Nanobody mutants against a Gaiavirus HTH binding protein

Target, the HTH binding protein from Gaiavirus: MPQFIDDPRWSTENVSKIMQHNGIHSPADLAKAIPISRATLYRAFGTNWSGRATERLVEAIAVRFRVPSYLLVKESPCSAPQPTKRPESGKRNRSGSRGDR

Starting nanobody binder, numbered sequentially along its chain: QVQLQESGGGLVQAGGSLRLSCAASGSSISDAFLGWYRQAPGKQRELVAAILDDGITYYANSVKGRFTISRDNAANTVYLQMNSLKPEDTAVYYCNVEYEYGEFSSTDYWGQGTQVTVSS

Predicted complex (target, then binder):
Amino acid sequence: MPQFIDDPRWSTENVSKIMQHNGIHSPADLAKAIPISRATLYRAFGTNWSGRATERLVEAIAVRFRVPSYLLVKESPCSAPQPTKRPESGKRNRSGSRGDR
Amino acid sequence: QVQLQESGGGLVQAGGSLRLSCAASGSSISDAFLGWYRQAPGKQRELVAAILDDGITYYANSVKGRFTISRDNAANTVYLQMNSLKPEDTAVYYCNVEYEYGEFSSTDYWGQGTQVTVSS
């Protein structure tokens, strides 16, 4: 059963570096590399690789470019310095956990 | 099936303006991601401008401040106002309509293109 998860924001700096390294200059270019509509990518990234990051999109990018998911997002101020020690309720902590939106 | 008809292209002097129109039939564009692409000879097709169903717009850096995309959902038409045209804007311009049917699924429709030629 999916959990309510606040969507983090993209790490604009890290995302733009990853995209530039891979020759991706816009969300339209990214749509050629991953199976996600241009509309969804523009909603997620705007014009500057910024905005809210959904779990499914973070995982798709992490898998495609072989980068750890945590590099793609800003840590929440409440959880940024903390290692994850709490047992996770109802879900595994693998990279790529999916919530349906 | 969706059909797209571009119009408004032509020959114009540098510094001039053109307005492209793309009339859609067969389905409403109200929920669609709309775009204008262009392809110059020997180059890959590139996105020029896009507009989402909520009205937010995106532009290629080379056209920012000169081009404006807009939509008229009641007329089922998307427009590209092109001002301060440069010879580098010479290309075939294509209208594109993308419909989503799931977060990871979409269908594209393309027009046949309209030629824009900007003479120096």

All structures and binding changes here are computed predictions, unconfirmed by measurement.

The first mutant, with phenylalanine in place of Leu52 (CDR2) and aspartate in place of Glu103 (CDR3), is predicted to strengthen binding. Leucine touched only target Arg43, while the ring also reaches Ala39 and Tyr42. The shorter Asp103 loses the salt bridge to target Arg56, but binder Phe104 gains a backbone hydrogen bond with target Ser37 and contact with Thr40. Both mutations are carried forward.

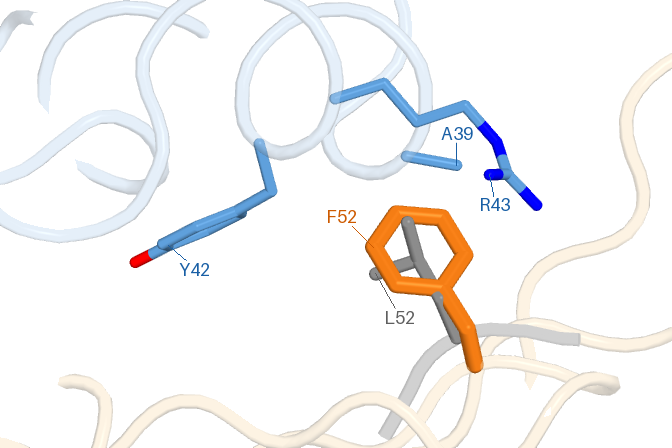
Phenylalanine in place of Leu52 beside target Ala39, Tyr42 and Arg43, with the old side chain gray, the new orange and the target blue. Each close-up shows one of several predicted models, with close polar atoms joined by dashes; the text counts only contacts that most of the models share.

With phenylalanine in place of both Tyr58 (CDR2) and Glu98 (CDR3), the modelled interface deteriorates sharply, leaving no reliable placement. Tyr58 lay against target Tyr42 and Gly46. Glu98 formed a salt bridge with target Arg38 and hydrogen bonds to the backbone of Arg38 and Ala39, which a phenyl ring cannot reproduce.

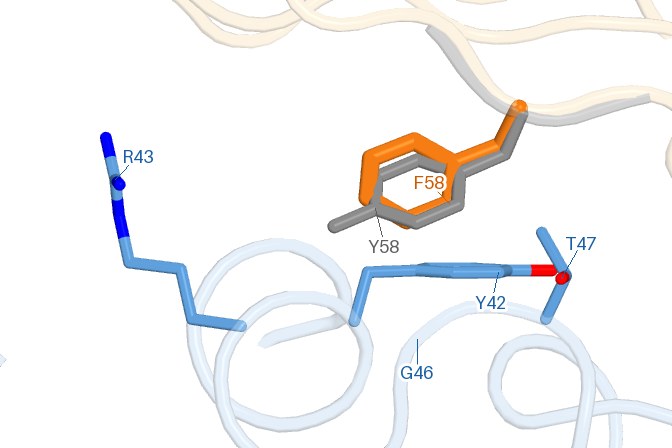
Phenylalanine in place of Tyr58, overlaid on the earlier pose near target Tyr42 and Gly46.

Alanine in place of Phe52, with tryptophan in place of Tyr58, is predicted to weaken binding. Trp58 hydrogen-bonds to the backbone of target Tyr42 and reaches Arg43, but the small alanine only grazes Arg43. Binder Phe104 also loses its hold on target Ser37 and Thr40.

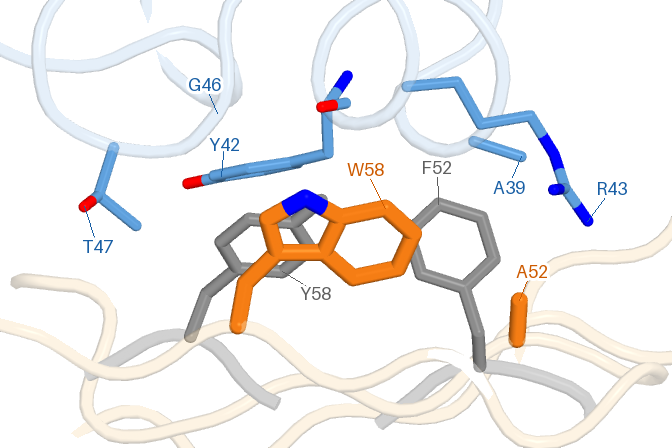
Alanine in place of Phe52 and tryptophan in place of Tyr58, near target Tyr42 and Arg43.

Isoleucine in place of Phe33 (CDR1) and lysine in place of Ser106 (CDR3) are predicted to weaken binding greatly, and the complex becomes uncertain. Phe33 covered target Arg38, Ala39 and Tyr42, while Ser106 touched Ser37. Losing the flat ring, or adding positive charge near Arg38, could be responsible.

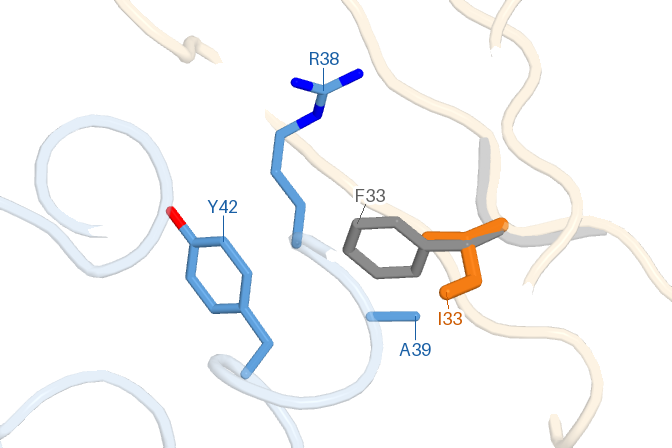
Isoleucine in place of Phe33, overlaid on the earlier pose beside target Arg38, Ala39 and Tyr42.

Given tyrosine in place of Phe52 and glutamine in place of Tyr58, the modelled interface deteriorates. Both new side chains hydrogen-bond to the target backbone, and binder framework Gln44 bonds to target His25. These gains apparently cannot offset losing binder Glu98's salt bridge to target Arg38 and binder Phe104's contacts with Ser37 and Thr40.

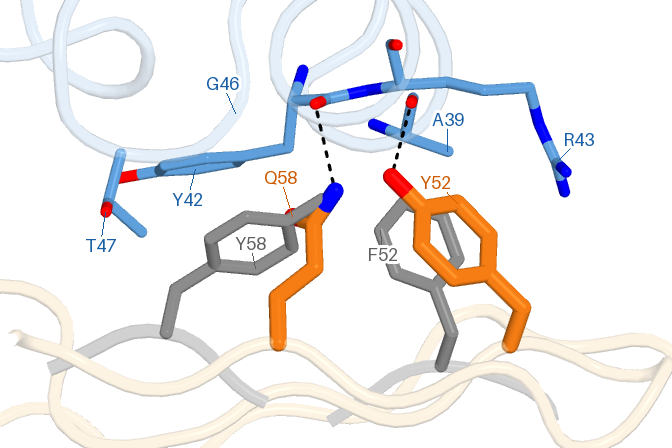
Tyrosine in place of Phe52 and glutamine in place of Tyr58, near target Ala39, Tyr42 and Arg43.

Threonine in place of Phe52 and serine in place of Thr107 (CDR3) are predicted to weaken binding severely. Thr52 gives up all the ring's contacts, and position 107 has no lasting contact either way. Binder Glu98 and Phe104 suffer the same losses as in the preceding mutant.

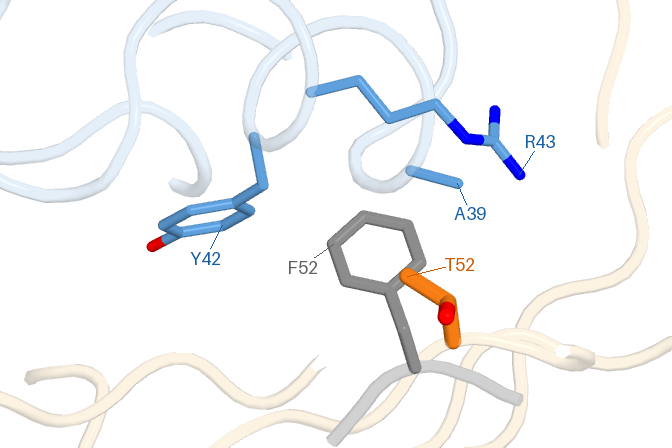
Threonine in place of Phe52, with target Ala39, Tyr42 and Arg43.

In CDR3, leucine in place of Tyr101 and aspartate in place of Gly102 make the modelled interface deteriorate. Neither position steadily touches the target, yet the pose shifts and binder Glu100 no longer rests against target Ser37. Replacing a flexible glycine may reshape the loop.

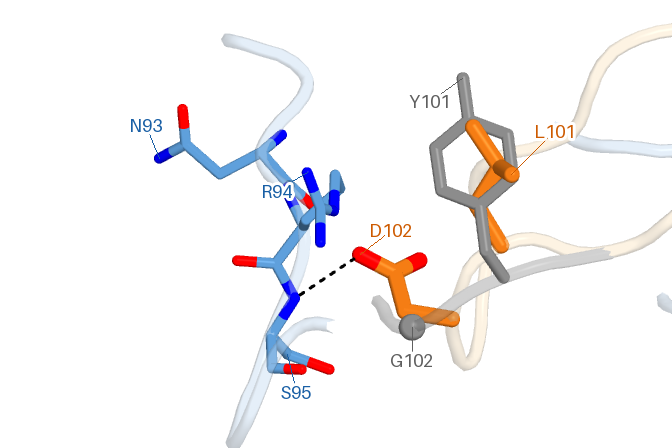
Leucine in place of Tyr101 and aspartate in place of Gly102 near target Asn93, Arg94 and Ser95, with the old binder overlaid on the new pose.

Weaker binding is predicted for tryptophan in place of Glu100 with leucine in place of Phe104, both in CDR3. Tryptophan still touches target Ser37 and Ala39 but lacks glutamate's hydrogen bonds to Ser37 and Thr40. Leu104 moves to target Pro35, binder Asp103 takes over the backbone bond to Ser37, and binder Glu98 loses its salt bridge.

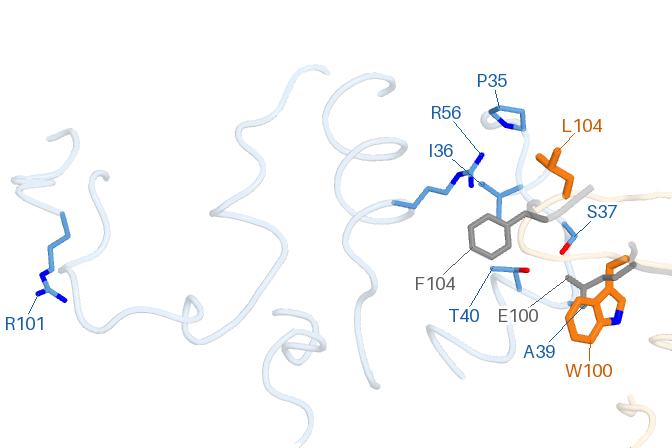
Tryptophan in place of Glu100 and leucine in place of Phe104, near target Pro35, Ser37 and Thr40.

Glycine in place of Asp54 (CDR2), paired with leucine in place of Phe104, is predicted to weaken binding. Position 54 stays out of steady contact. Leu104 touches target Ile36 and Arg56 but lacks the Ser37 backbone bond and Thr40 contact, suggesting that the ring seats this loop better. Binder Phe52 also leaves target Ala39.

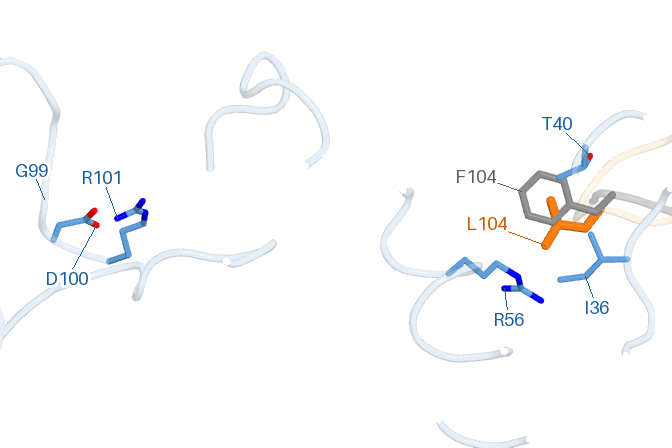
Leucine in place of Phe104, with target Ile36, Thr40 and Arg56.

For tryptophan in place of Asp54 and glutamate in place of Asp103, the modelled interface deteriorates drastically, with no dependable arrangement. Asp54 had no stable contact and Asp103 only brushed target Arg56, so contacts explain little. The starting design accommodated Glu103, which casts suspicion on the bulky tryptophan.

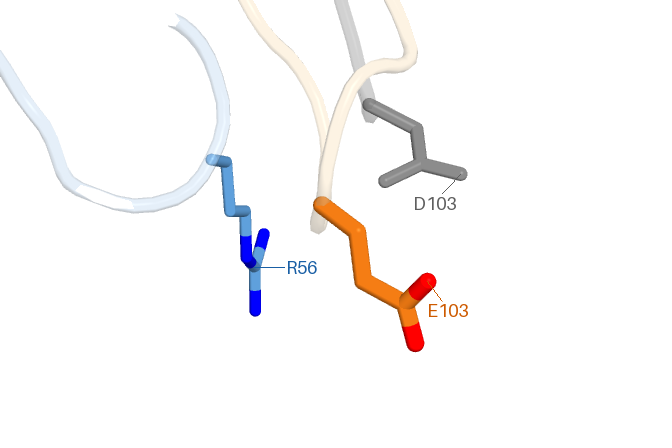
Glutamate in place of Asp103, with target Arg56.

Threonine in place of Tyr59 (CDR2) and isoleucine in place of Glu98 are predicted to weaken binding greatly, and the binder cannot be placed reliably. Tyr59 merely skimmed target Thr47, so the likelier cause is losing the carboxylate that engaged target Arg38 and the adjoining backbone.

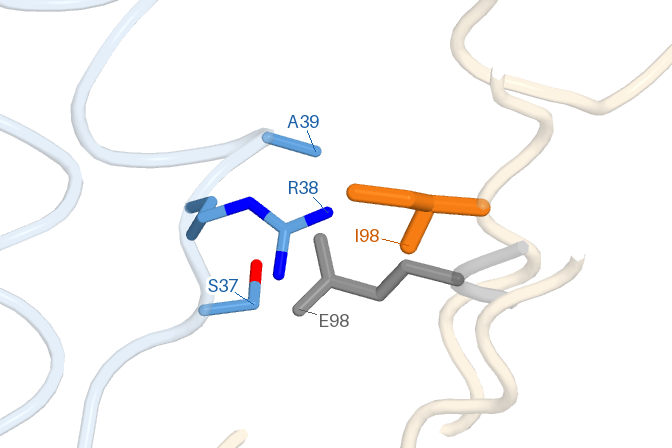
Isoleucine in place of Glu98, with target Ser37, Arg38 and Ala39.

With aspartate in place of Phe52 and isoleucine in place of Thr107, the modelled interface improves. The contacts do not explain this: the ring's contacts with target Ala39, Tyr42 and Arg43 vanish, and neither new residue steadily touches the target. Negative charge near Arg43 might help where neutral alanine and threonine did not, or isoleucine might steady CDR3. Both mutations join the best design so far.

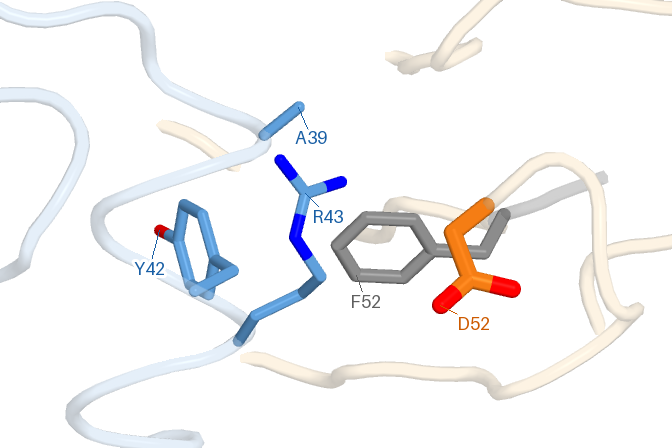
Aspartate in place of Phe52, with target Ala39, Tyr42 and Arg43.

Histidine in place of Tyr58 and leucine in place of Asp108 (CDR3) are predicted to weaken binding sharply, leaving the docking unresolved. Tyr58 rested on target Tyr42, Gly46 and Thr47. Asp108 supplied a second salt bridge to target Arg38, which leucine cannot make.

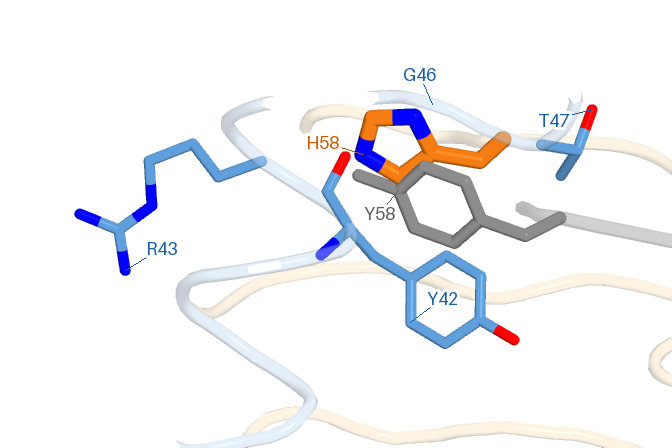
Histidine in place of Tyr58, with target Tyr42, Gly46 and Thr47.

Methionine in place of Tyr58 and leucine in place of Ser106 leave predicted binding about the same. In a shifted pose, Met58 touches only target Tyr42, Leu106 leaves Ser37, and binder Glu98 loses its salt bridge. New hydrogen bonds from binder Asp103 to target Ser37 may compensate. The mutations are not kept.

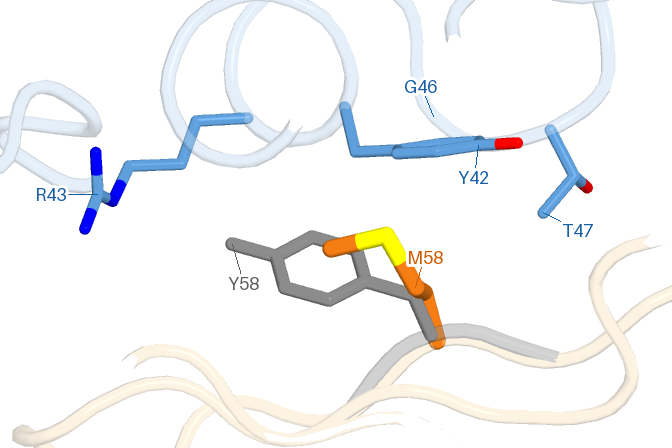
Methionine in place of Tyr58 near target Tyr42, with the old binder overlaid on the new pose.

Isoleucine in place of Phe33 together with phenylalanine in place of Tyr58 makes the modelled interface deteriorate severely, and no trustworthy complex emerges. Both original rings touched target Tyr42. Each mutation appeared in an earlier, similarly poor pair, but neither is tested alone.

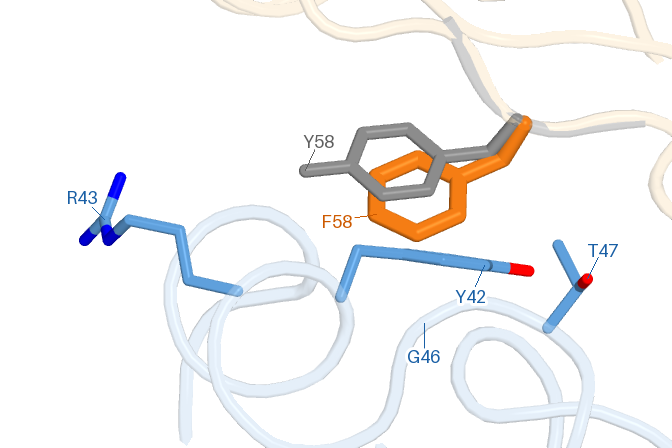
Phenylalanine in place of Tyr58, overlaid on the earlier pose near target Tyr42, Gly46 and Thr47.

Much weaker binding is predicted with arginine in place of Tyr58 and leucine in place of Glu98, and the pose is uncertain. Removing Arg38's acidic partner while adding positive charge plausibly clashes with this arginine-rich part of the target.

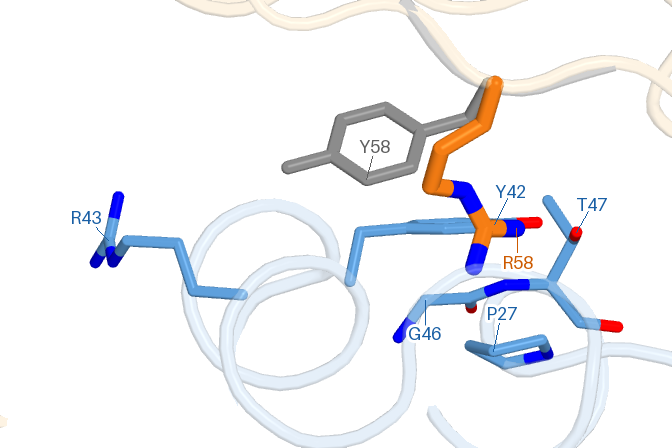
Arginine in place of Tyr58, overlaid on the earlier pose near target Tyr42 and Arg43.

With histidine in place of Tyr58 and tyrosine in place of Glu100, the modelled interface deteriorates greatly and has no reliable geometry. Glu100 hydrogen-bonded to target Ser37 and Thr40 and formed a salt bridge with Arg43. A large, neutral ring probably cannot serve all three.

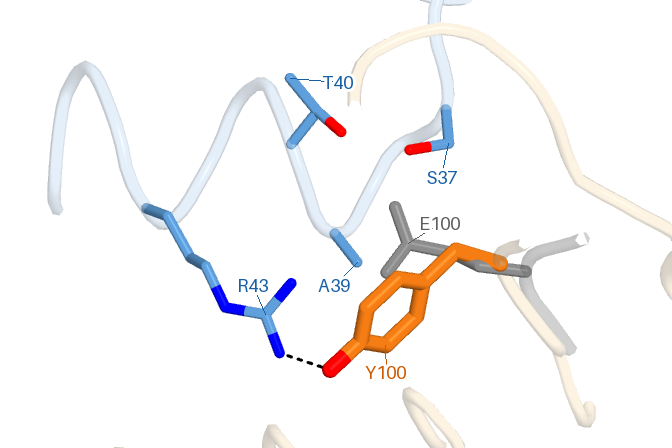
Tyrosine in place of Glu100, with target Ser37, Thr40 and Arg43.

Serine in place of Asp54 and arginine in place of Tyr101 are predicted to strengthen binding, and both are kept. Neither position has a steady target contact before or after. Binder Glu100 loses contact with target Ala39, Phe104 with Ile36, and Asp103 loses a salt bridge it had by then formed with Arg56, so the gain is unexplained.

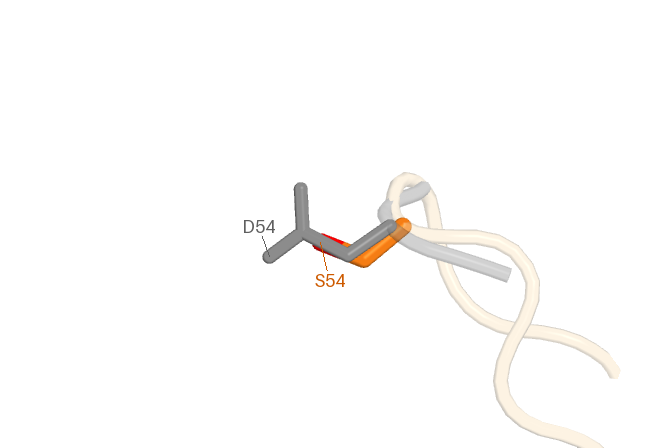
Serine in place of Asp54, with no target residue close enough to draw.

That mutant is the best design overall, carrying Asp52, Ser54, Arg101, Asp103 and Ile107. It is predicted to bind far more strongly than the start, with moderate confidence in the modelled interface.

Final design: QVQLQESGGGLVQAGGSLRLSCAASGSSISDAFLGWYRQAPGKQRELVAAIDDSGITYYANSVKGRFTISRDNAANTVYLQMNSLKPEDTAVYYCNVEYERGDFSSIDYWGQGTQVTVSS

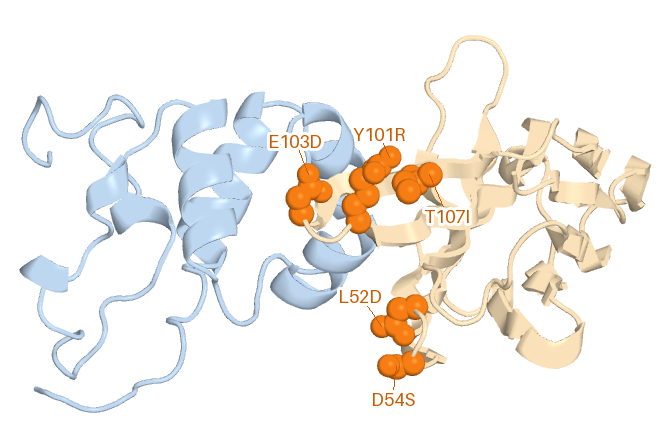
The final complex, target pale blue and binder pale orange, with side chains that differ from the start as orange spheres.

The predictions favor acidic side chains facing the target's helical arginines. Binder Glu98 and Asp108 pair with target Arg38, supported by hydrogen bonds from binder Tyr37 and Asn96. Binder Glu100 pairs with target Arg43 and bonds to Ser37 and Thr40. They also favor keeping the binder's aromatics: Phe33 over target Arg38, Ala39 and Tyr42, Tyr58 against Tyr42 and Thr47, and Phe104 against Arg56, its backbone bonded to Ser37. Methionine at 58 is tolerated in one shifted pose.

They disfavor hydrophobic or aromatic replacements for the three acids, isoleucine at 33 and leucine at 104, although every mutation came paired, so individual blame is inferred. The predicted gains come from pairs that leave this core in place, and extra contacts alone are a poor guide to them.